# A nanobody against a PadR family transcriptional regulator

Target, a PadR family transcriptional regulator from Bacillales: MEFVILGLLLLRDLTQYEIKSILERKVSPFYSASLGSIQAALKKLESGGHADRQEVVQGGRRKLVYAISDEGKRHFLDWMKADVPP

Starting nanobody, numbered sequentially along the chain: QVQLQESGGGLVQAGGSLRLSCAASGSISGVLGWTWYRQAPGKQREWVATMVIGLGELYASSVEGRFTLSRDNAKNTVYLQMNSLKPEDTAVYYCNLKDIGGPYWGQGTQVTVSS

In silico complex, binder last:
């Protein structure tokens, strides 16, 4: 889950709800990544310094927007380069 | 389920060129990137090149300037253009697709560079 989320954050900054919507659209209409599993993955990425959380106000509402950090980009690239085949 | 098929390998003289293809078929959910690896006889598999969505292409120092990644999204295919080939480039080349739905591997294609 964490590396998939990092890959999405390489494209643009995303809220947890946008991440859920992308996964549901791209994987299957019957697949449901729970918001709890996405929140847990985002918490791990933030605590590891791989993603930063920002509070933004849009339309009078507060939103938590996640952005990949420079260390997060390096972490994703290492995963892309180091994957060992089955 | 996604299947990858590498092609375009063969025998070529040193200084020559080959273009490898990695064609993906099946239910692709959302491509995160492609990686080429190679494995020479009796050696560990080594990273060659990676294409990452949103960042571009990265190359191992041993191939930089000689190998070029490109893709055709309509065909779900990634290409590795290999120029100025050396005998040291002799290996089985493997393609890896990292998709939202999971990682997939091809069977490999043999590249042999004669002196």
């Amino acid at each position: 889950m964490e590396f998939v989320i990092l890959g999405l954050l390489l494209l643009r900054d995303l809220t947890q709800y946008e991440i859920k919507s992308i996964l549901e659209r791209k994987v299957s209409p019957f697949y449901s990544a729970s918001l709890g599993s996405i929140q847990a993955a985002l918490k791990k990425l933030e605590s590891g310094g791989h993603a930063d959380r920002q509070e933004v106000v849009q339309g009078g509402r507060r939103k938590l927007v996640y952005a990949i950090s420079d260390e997060g980009k390096r972490h994703f690239l290492d995963w892309m380069k180091a994957d060992v085949p089955p | 389920q996604v299947q990858l098929q590498e092609s375009g390998g063969g025998l070529v003289q040193a200084g020559g060129s080959l273009r490898l293809s990695c064609a993906a078929s099946g239910s692709i959910s959302g491509v995160l990137g492609w990686t080429w690896y190679r494995q020479a006889p009796g050696k560990q598999r080594e990273w060659v090149a990676t294409m990452v969505i949103g960042l571009g292409e990265l190359y191992a120092s041993s191939v930089e300037g000689r190998f070029t990644l490109s893709r055709d999204n309509a065909k779900n295919t990634v290409y590795l253009q290999m120029n100025s080939l050396k005998p040291e480039d002799t290996a089985v080349y493997y393609c890896n697709l990292k998709d939202i739905g999971g990682p997939y591997w091809g069977q490999g294609t043999q590249v042999t560079v004669s002196s």

Every structure and binding effect described here was computed, not measured.

## CDR3 and the target's Trp79 to Asp83 stretch

With lysine 98 to leucine in the binder's CDR3, predicted association with the target seemed to deteriorate. Lys98 had lain against the target's Trp79, Met80 and Asp83, forming a salt bridge with the aspartate. Leucine is shorter, uncharged and has no side-chain hydrogen-bond donor, any of which might have mattered. The variant could not be placed reliably, and the starting design remained the current lead.

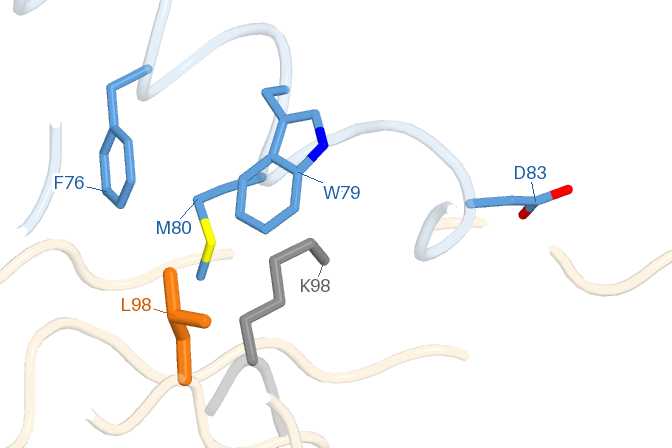
Lysine 98 to leucine near the target's Phe76, Trp79, Met80 and Asp83, with the old side chain in gray, the new one in orange and target residues in blue. The close-ups each come from a single predicted structure, whose polar contacts are dashed; a bond that most other predictions lack is treated as absent in the text.

Once lysine 98 to glutamate was introduced, the modelled interaction weakened. Again no dependable binding arrangement emerged, and the edit was dropped. A carboxylate would plausibly be repelled by the target's Asp83 and by nearby backbone oxygens, which suit a positive group.

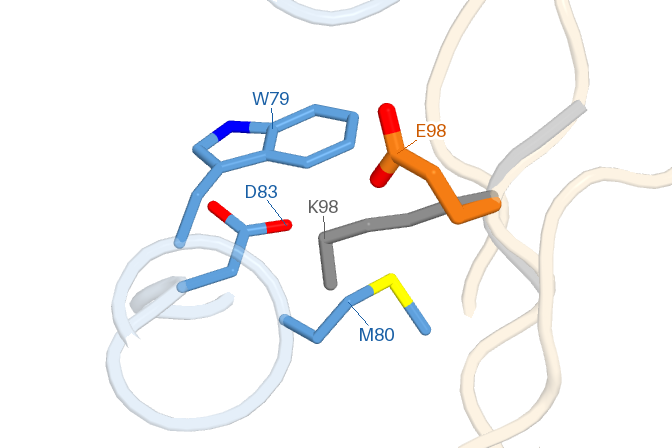
Lysine 98 to glutamate, overlaid on the earlier design's pose, with the target's Trp79, Met80 and Asp83.

Proline 103 to alanine, also in CDR3, gave a binder predicted to be on par with the current lead, and was not kept. Pro103 had only grazed the target's Asp83, and alanine found no lasting partner. Asp83 lost its contacts with the binder's Lys98 and Tyr37 and met Arg45 instead, while Tyr37 hydrogen-bonded to the target's Ala82 backbone. The Lys98 salt bridge itself therefore appeared dispensable.

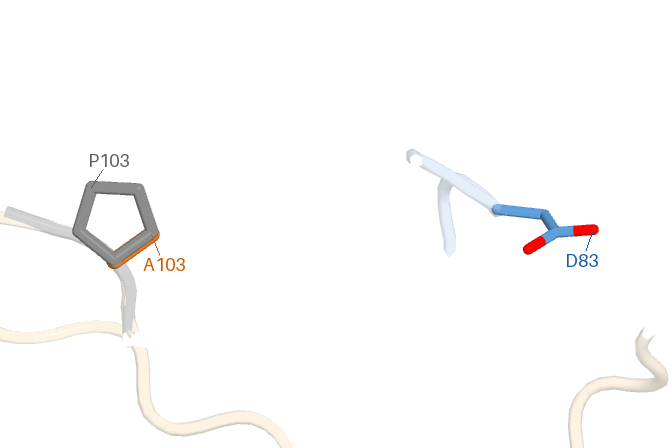
Proline 103 to alanine beside the target's Asp83.

With proline 103 to isoleucine, predicted association improved greatly, and this variant became the current lead. Ile103 reached the target's Trp79, as did the binder's Leu32. Asp83 now formed its salt bridge with the binder's Arg45 in place of Lys98, and a Tyr37 hydrogen bond moved from the Asp83 backbone to that of Ala82. Alanine had caused a similar rearrangement without benefit, so the gain probably owed much to a larger hydrophobic side chain covering the tryptophan ring.

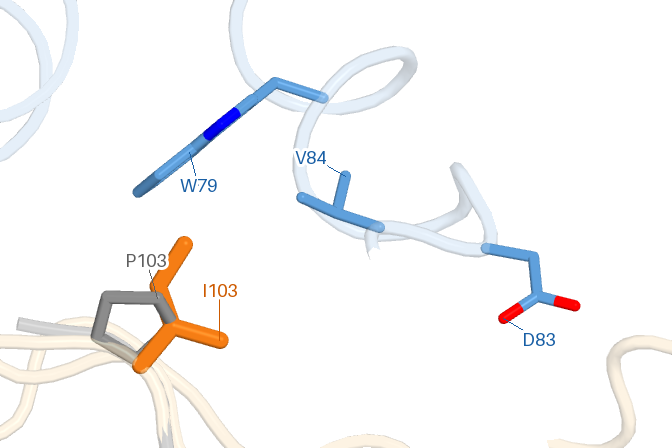
Proline 103 to isoleucine with the target's Trp79, Asp83 and Val84.

## CDR3 positions 100 and 98

Once isoleucine 100 to glutamine was introduced, the computed interaction weakened sharply. The binder's Ile100 had rested on Val4 in a target helix, whereas the glutamine variant had no trustworthy pose and was discarded. A polar amide is costly to bury against a hydrocarbon surface, which may explain the loss.

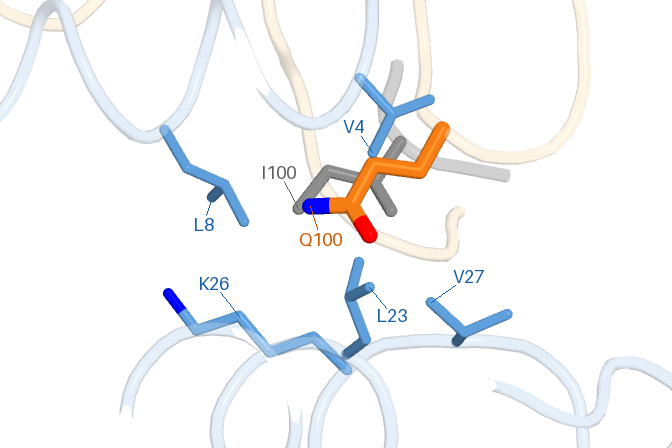
Isoleucine 100 to glutamine among the target's Val4, Leu8, Leu23, Lys26 and Val27.

Lysine 98 to glutamate, now alongside Ile103, gave a binder predicted to be far poorer than the current lead. Here Lys98 had touched the target's Trp79 and Met80 and donated a hydrogen bond to the Met80 backbone. Glutamate cannot donate that bond, and the complex again could not be modelled with confidence. Lysine stayed, its value apparently independent of any salt bridge to Asp83.

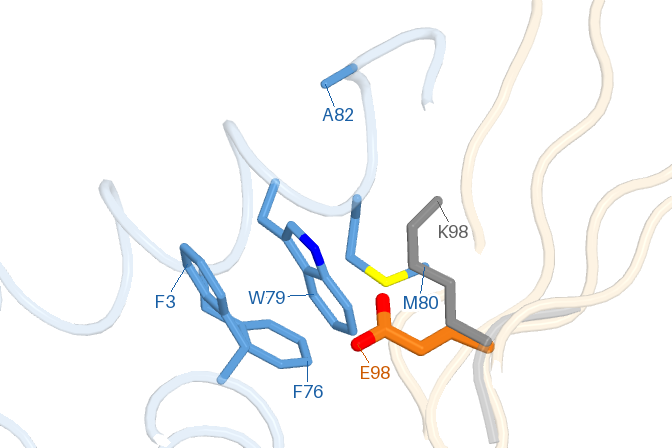
Lysine 98 to glutamate, overlaid on the earlier design's pose, with the target's Phe3, Phe76, Trp79, Met80 and Ala82.

## CDR1 and CDR3 at the target's Lys26 and Met80

With serine 29 to tyrosine in CDR1, predicted association seemed to hold. Ser29 had only brushed the target's Lys26 and Val27, and tyrosine settled against both. The added contact brought no evident advantage, so serine was retained.

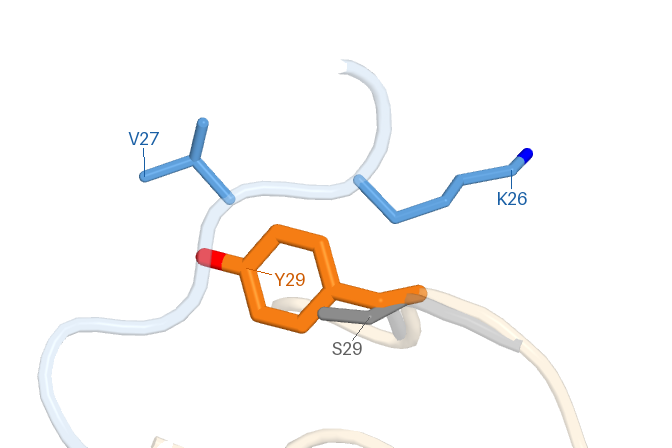
Serine 29 to tyrosine beside the target's Lys26 and Val27.

Once lysine 98 to arginine was introduced, the modelled interaction strengthened, making this variant the current lead. Lysine had hydrogen-bonded to the target's Met80 backbone. Arginine bonded to the backbone of Trp79 and Ala82, kept the side-chain contacts with Trp79 and Met80, and reached Val84, although the binder's Tyr37 lost its bond to the Lys81 backbone. A target helix ends here, and arginine's broad, positive guanidinium group probably suited the carbonyl oxygens that such helix ends leave exposed.

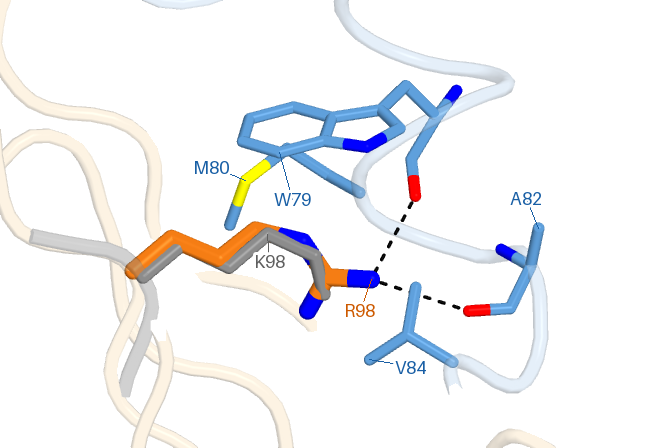
Lysine 98 to arginine with the target's Trp79, Met80, Ala82 and Val84.

Threonine 35 to valine in CDR1 likely made a poorer binder than the current lead, according to the prediction, and was set aside. Valine has nearly the same shape but no hydroxyl, so a hydrogen bond to the target's Met80 backbone became a simple nonpolar contact. The binder's Tyr37 also lost its bond to that backbone. A new bond from Thr50 and contact from Val52, both to Met80, apparently did not compensate.

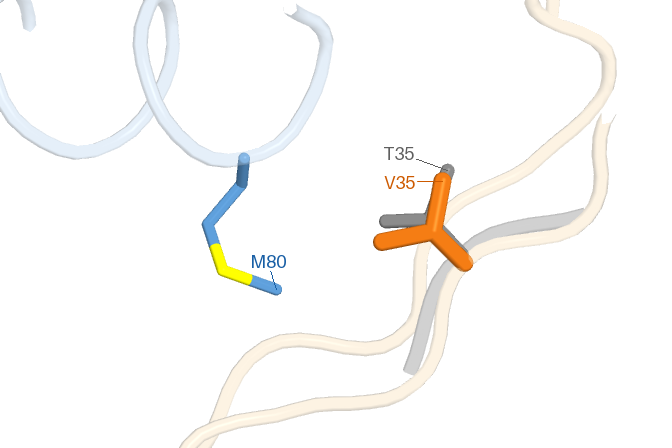
Threonine 35 to valine beside the target's Met80.

With serine 29 to leucine, computed association stayed about the same, and the edit was not adopted. In the current lead, Ser29 had touched the target's Lys26 and Val27 and hydrogen-bonded to the Lys26 backbone. Leucine kept the contacts without the bond. Together with the tyrosine variant, this suggested a tolerant position.

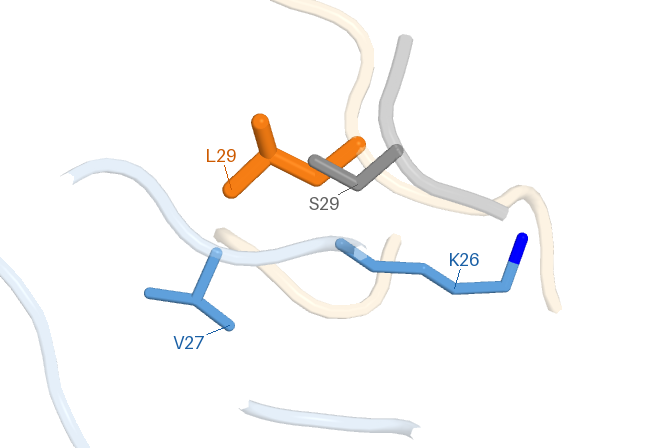
Serine 29 to leucine beside the target's Lys26 and Val27.

## CDR2 and CDR3 around the target's Leu77 and Trp79

Once leucine 58 to phenylalanine was introduced in CDR2, the predicted interaction strengthened, and the variant took over as the current lead. Both side chains lay against the target's Leu77, while the binder's Val52 and Leu55 lost contact with it after the edit. The wider ring may have covered Leu77 better, but the contacts alone did not explain the gain.

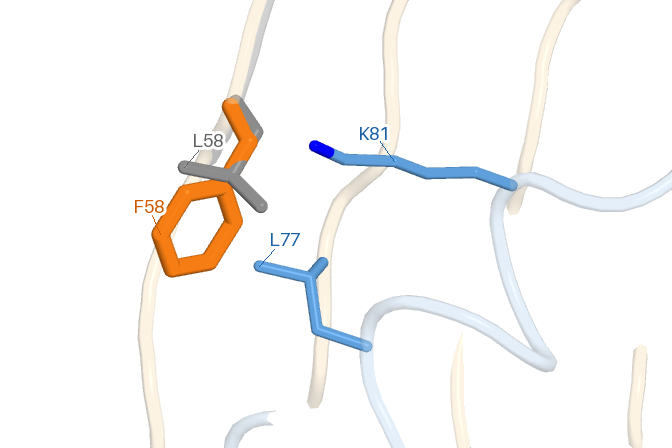
Leucine 58 to phenylalanine with the target's Leu77 and Lys81.

Arginine 98 to glutamate gave a binder predicted to be much poorer than the current lead, and was rejected. Arg98 had been hydrogen-bonding to the target backbone at Trp79, Met80 and Ala82. Glutamate yielded no credible pose, consistent with a negative charge being unwelcome among those carbonyls.

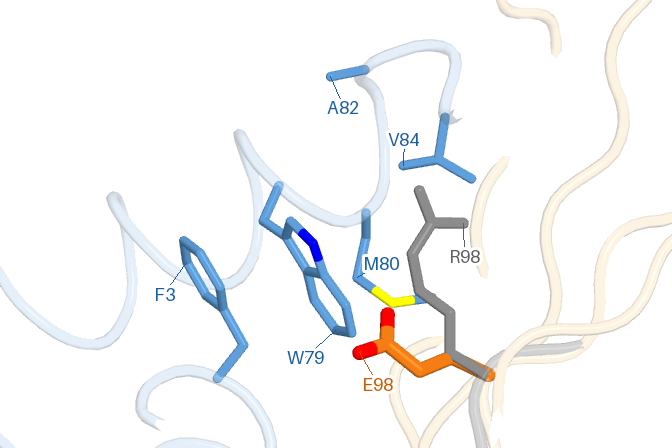
Arginine 98 to glutamate, overlaid on the earlier design's pose, with the target's Phe3, Trp79, Met80, Ala82 and Val84.

With arginine 98 to tryptophan, modelled association deteriorated steeply, so arginine stayed. The ring touched the target's Phe3, Phe76, Trp79, Met80 and Pro85, and the binder's Leu32 and Thr50 gained contacts with Phe76 and Leu77, respectively. However, arginine's backbone hydrogen bonds vanished, and the binder's Ile103 came away from Trp79. Broad hydrophobic contact seemed a poor exchange for those interactions.

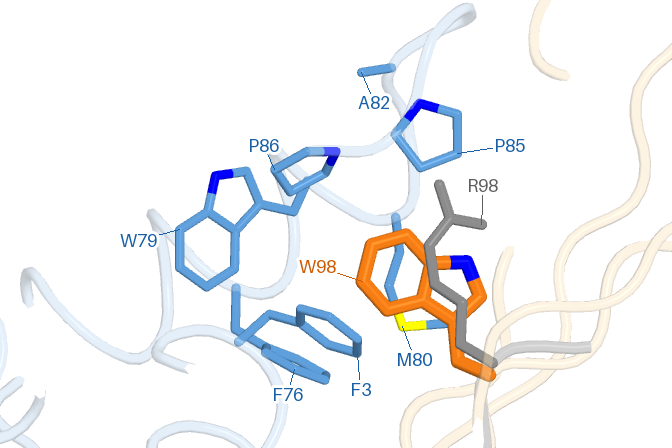
Arginine 98 to tryptophan among the target's Phe3, Phe76, Trp79, Met80, Ala82, Pro85 and Pro86.

Once phenylalanine 58 to tyrosine was introduced, the predicted interaction persisted essentially unaltered. The ring still sat on the target's Leu77, and the added hydroxyl found no hydrogen-bond partner on the target. Elsewhere, the binder's Leu32 gained contact with Phe76 and Tyr37 lost contact with Lys81. Either aromatic seemed adequate, and phenylalanine was retained.

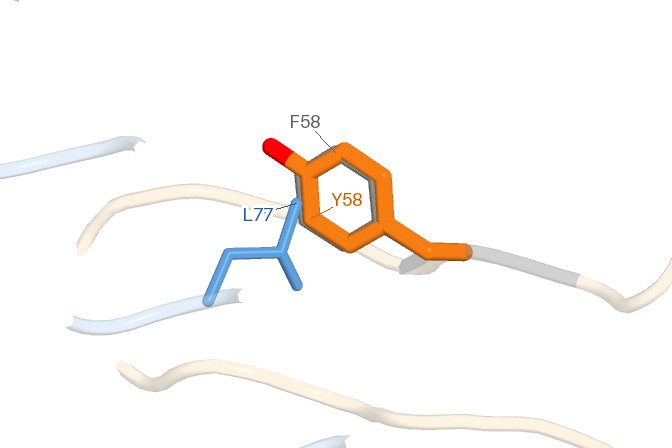
Phenylalanine 58 to tyrosine beside the target's Leu77.

Arginine 98 to lysine was predicted to give a poorer binder than the current lead, and the reversal was not kept. Lysine preserved the charge, the contacts with the target's Trp79 and Met80, and the bond to the Met80 backbone. It lost the bonds to Trp79 and Ala82 and the contact with Val84, though the binder's Leu32 picked up Phe76. Arginine's reach and spread of donors thus appeared to matter beyond charge alone.

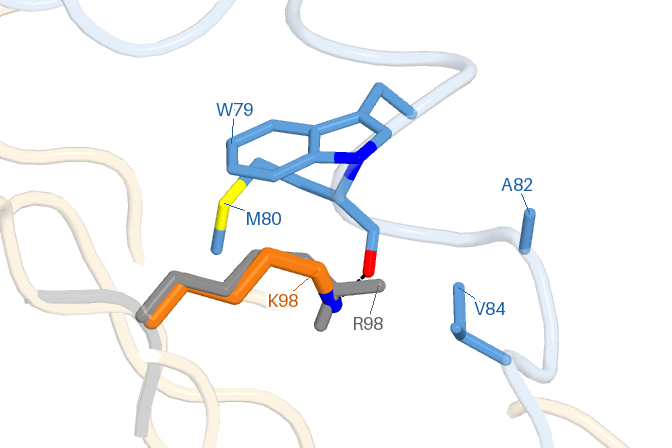
Arginine 98 to lysine with the target's Trp79, Met80, Ala82 and Val84.

## CDR2 positions 50 and 55

With threonine 50 to isoleucine, computed association seemed to hold, leaving the current lead in place. Thr50 had touched the target's Met80, and isoleucine extended to Leu77 and Lys81 as well. Meanwhile, the binder's Tyr37 lost contact with Lys81 and Asp83, and Arg98 lost its bond to the Met80 backbone. The gains and losses may have cancelled.

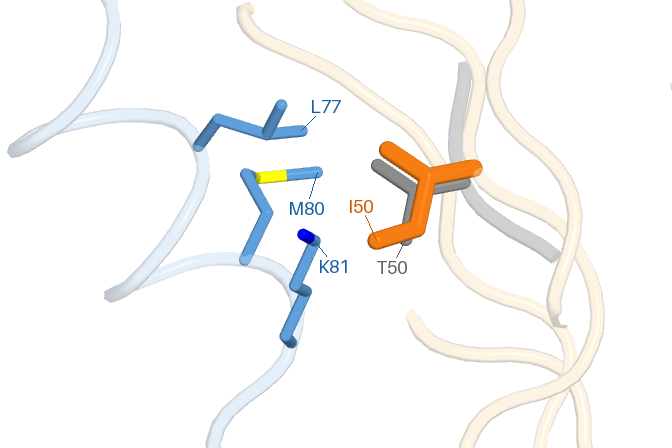
Threonine 50 to isoleucine with the target's Leu77, Met80 and Lys81.

Once leucine 55 to glutamine was introduced, the modelled interaction remained much as before, and leucine was kept. Leu55 had touched the target's Leu10 and Lys73, while glutamine held only Leu10. The binder's Ile53 gained contact with Leu11, and Ile100 lost contact with Val27. Unlike position 100, this site accepted an amide, perhaps because it was more exposed to solvent.

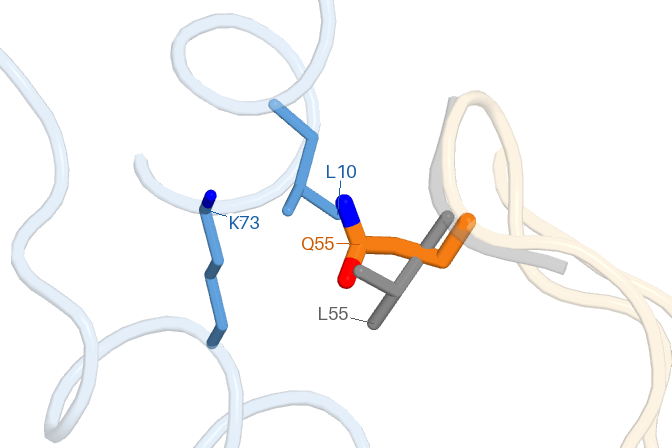
Leucine 55 to glutamine with the target's Leu10 and Lys73.

## The whole interface

The best design carried proline 103 to isoleucine, lysine 98 to arginine and leucine 58 to phenylalanine. It was predicted to bind far better than the starting nanobody, with a confidently modelled interface.

Its sequence: QVQLQESGGGLVQAGGSLRLSCAASGSISGVLGWTWYRQAPGKQREWVATMVIGLGEFYASSVEGRFTLSRDNAKNTVYLQMNSLKPEDTAVYYCNLRDIGGIYWGQGTQVTVSS

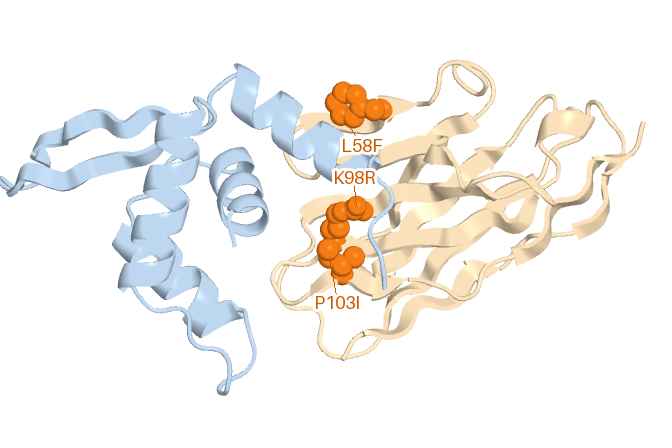
The final complex, with the target in pale blue, the binder in pale orange and side chains that differ from the start as orange spheres.

The predictions favored a binder that hydrogen-bonded to the target backbone from Trp79 to Ala82 and covered the surrounding hydrophobic surface. On the polar side, they preferred arginine at binder position 98 and the hydroxyl of Thr35. The framework residues Tyr37, Arg45 and Trp105 also engaged this stretch and the adjoining loop, although they were never edited.

On the hydrophobic side, the predictions favored isoleucine at 103 against the target's Trp79 and Val84, isoleucine at 100 against Val4, and an aromatic ring at 58 against Leu77. Binder positions 29, 50 and 55 tolerated the substitutions tried without gaining from them. The choices to avoid were an acidic or hydrophobic side chain at 98, a polar amide at 100, and removal of the hydroxyl at 35.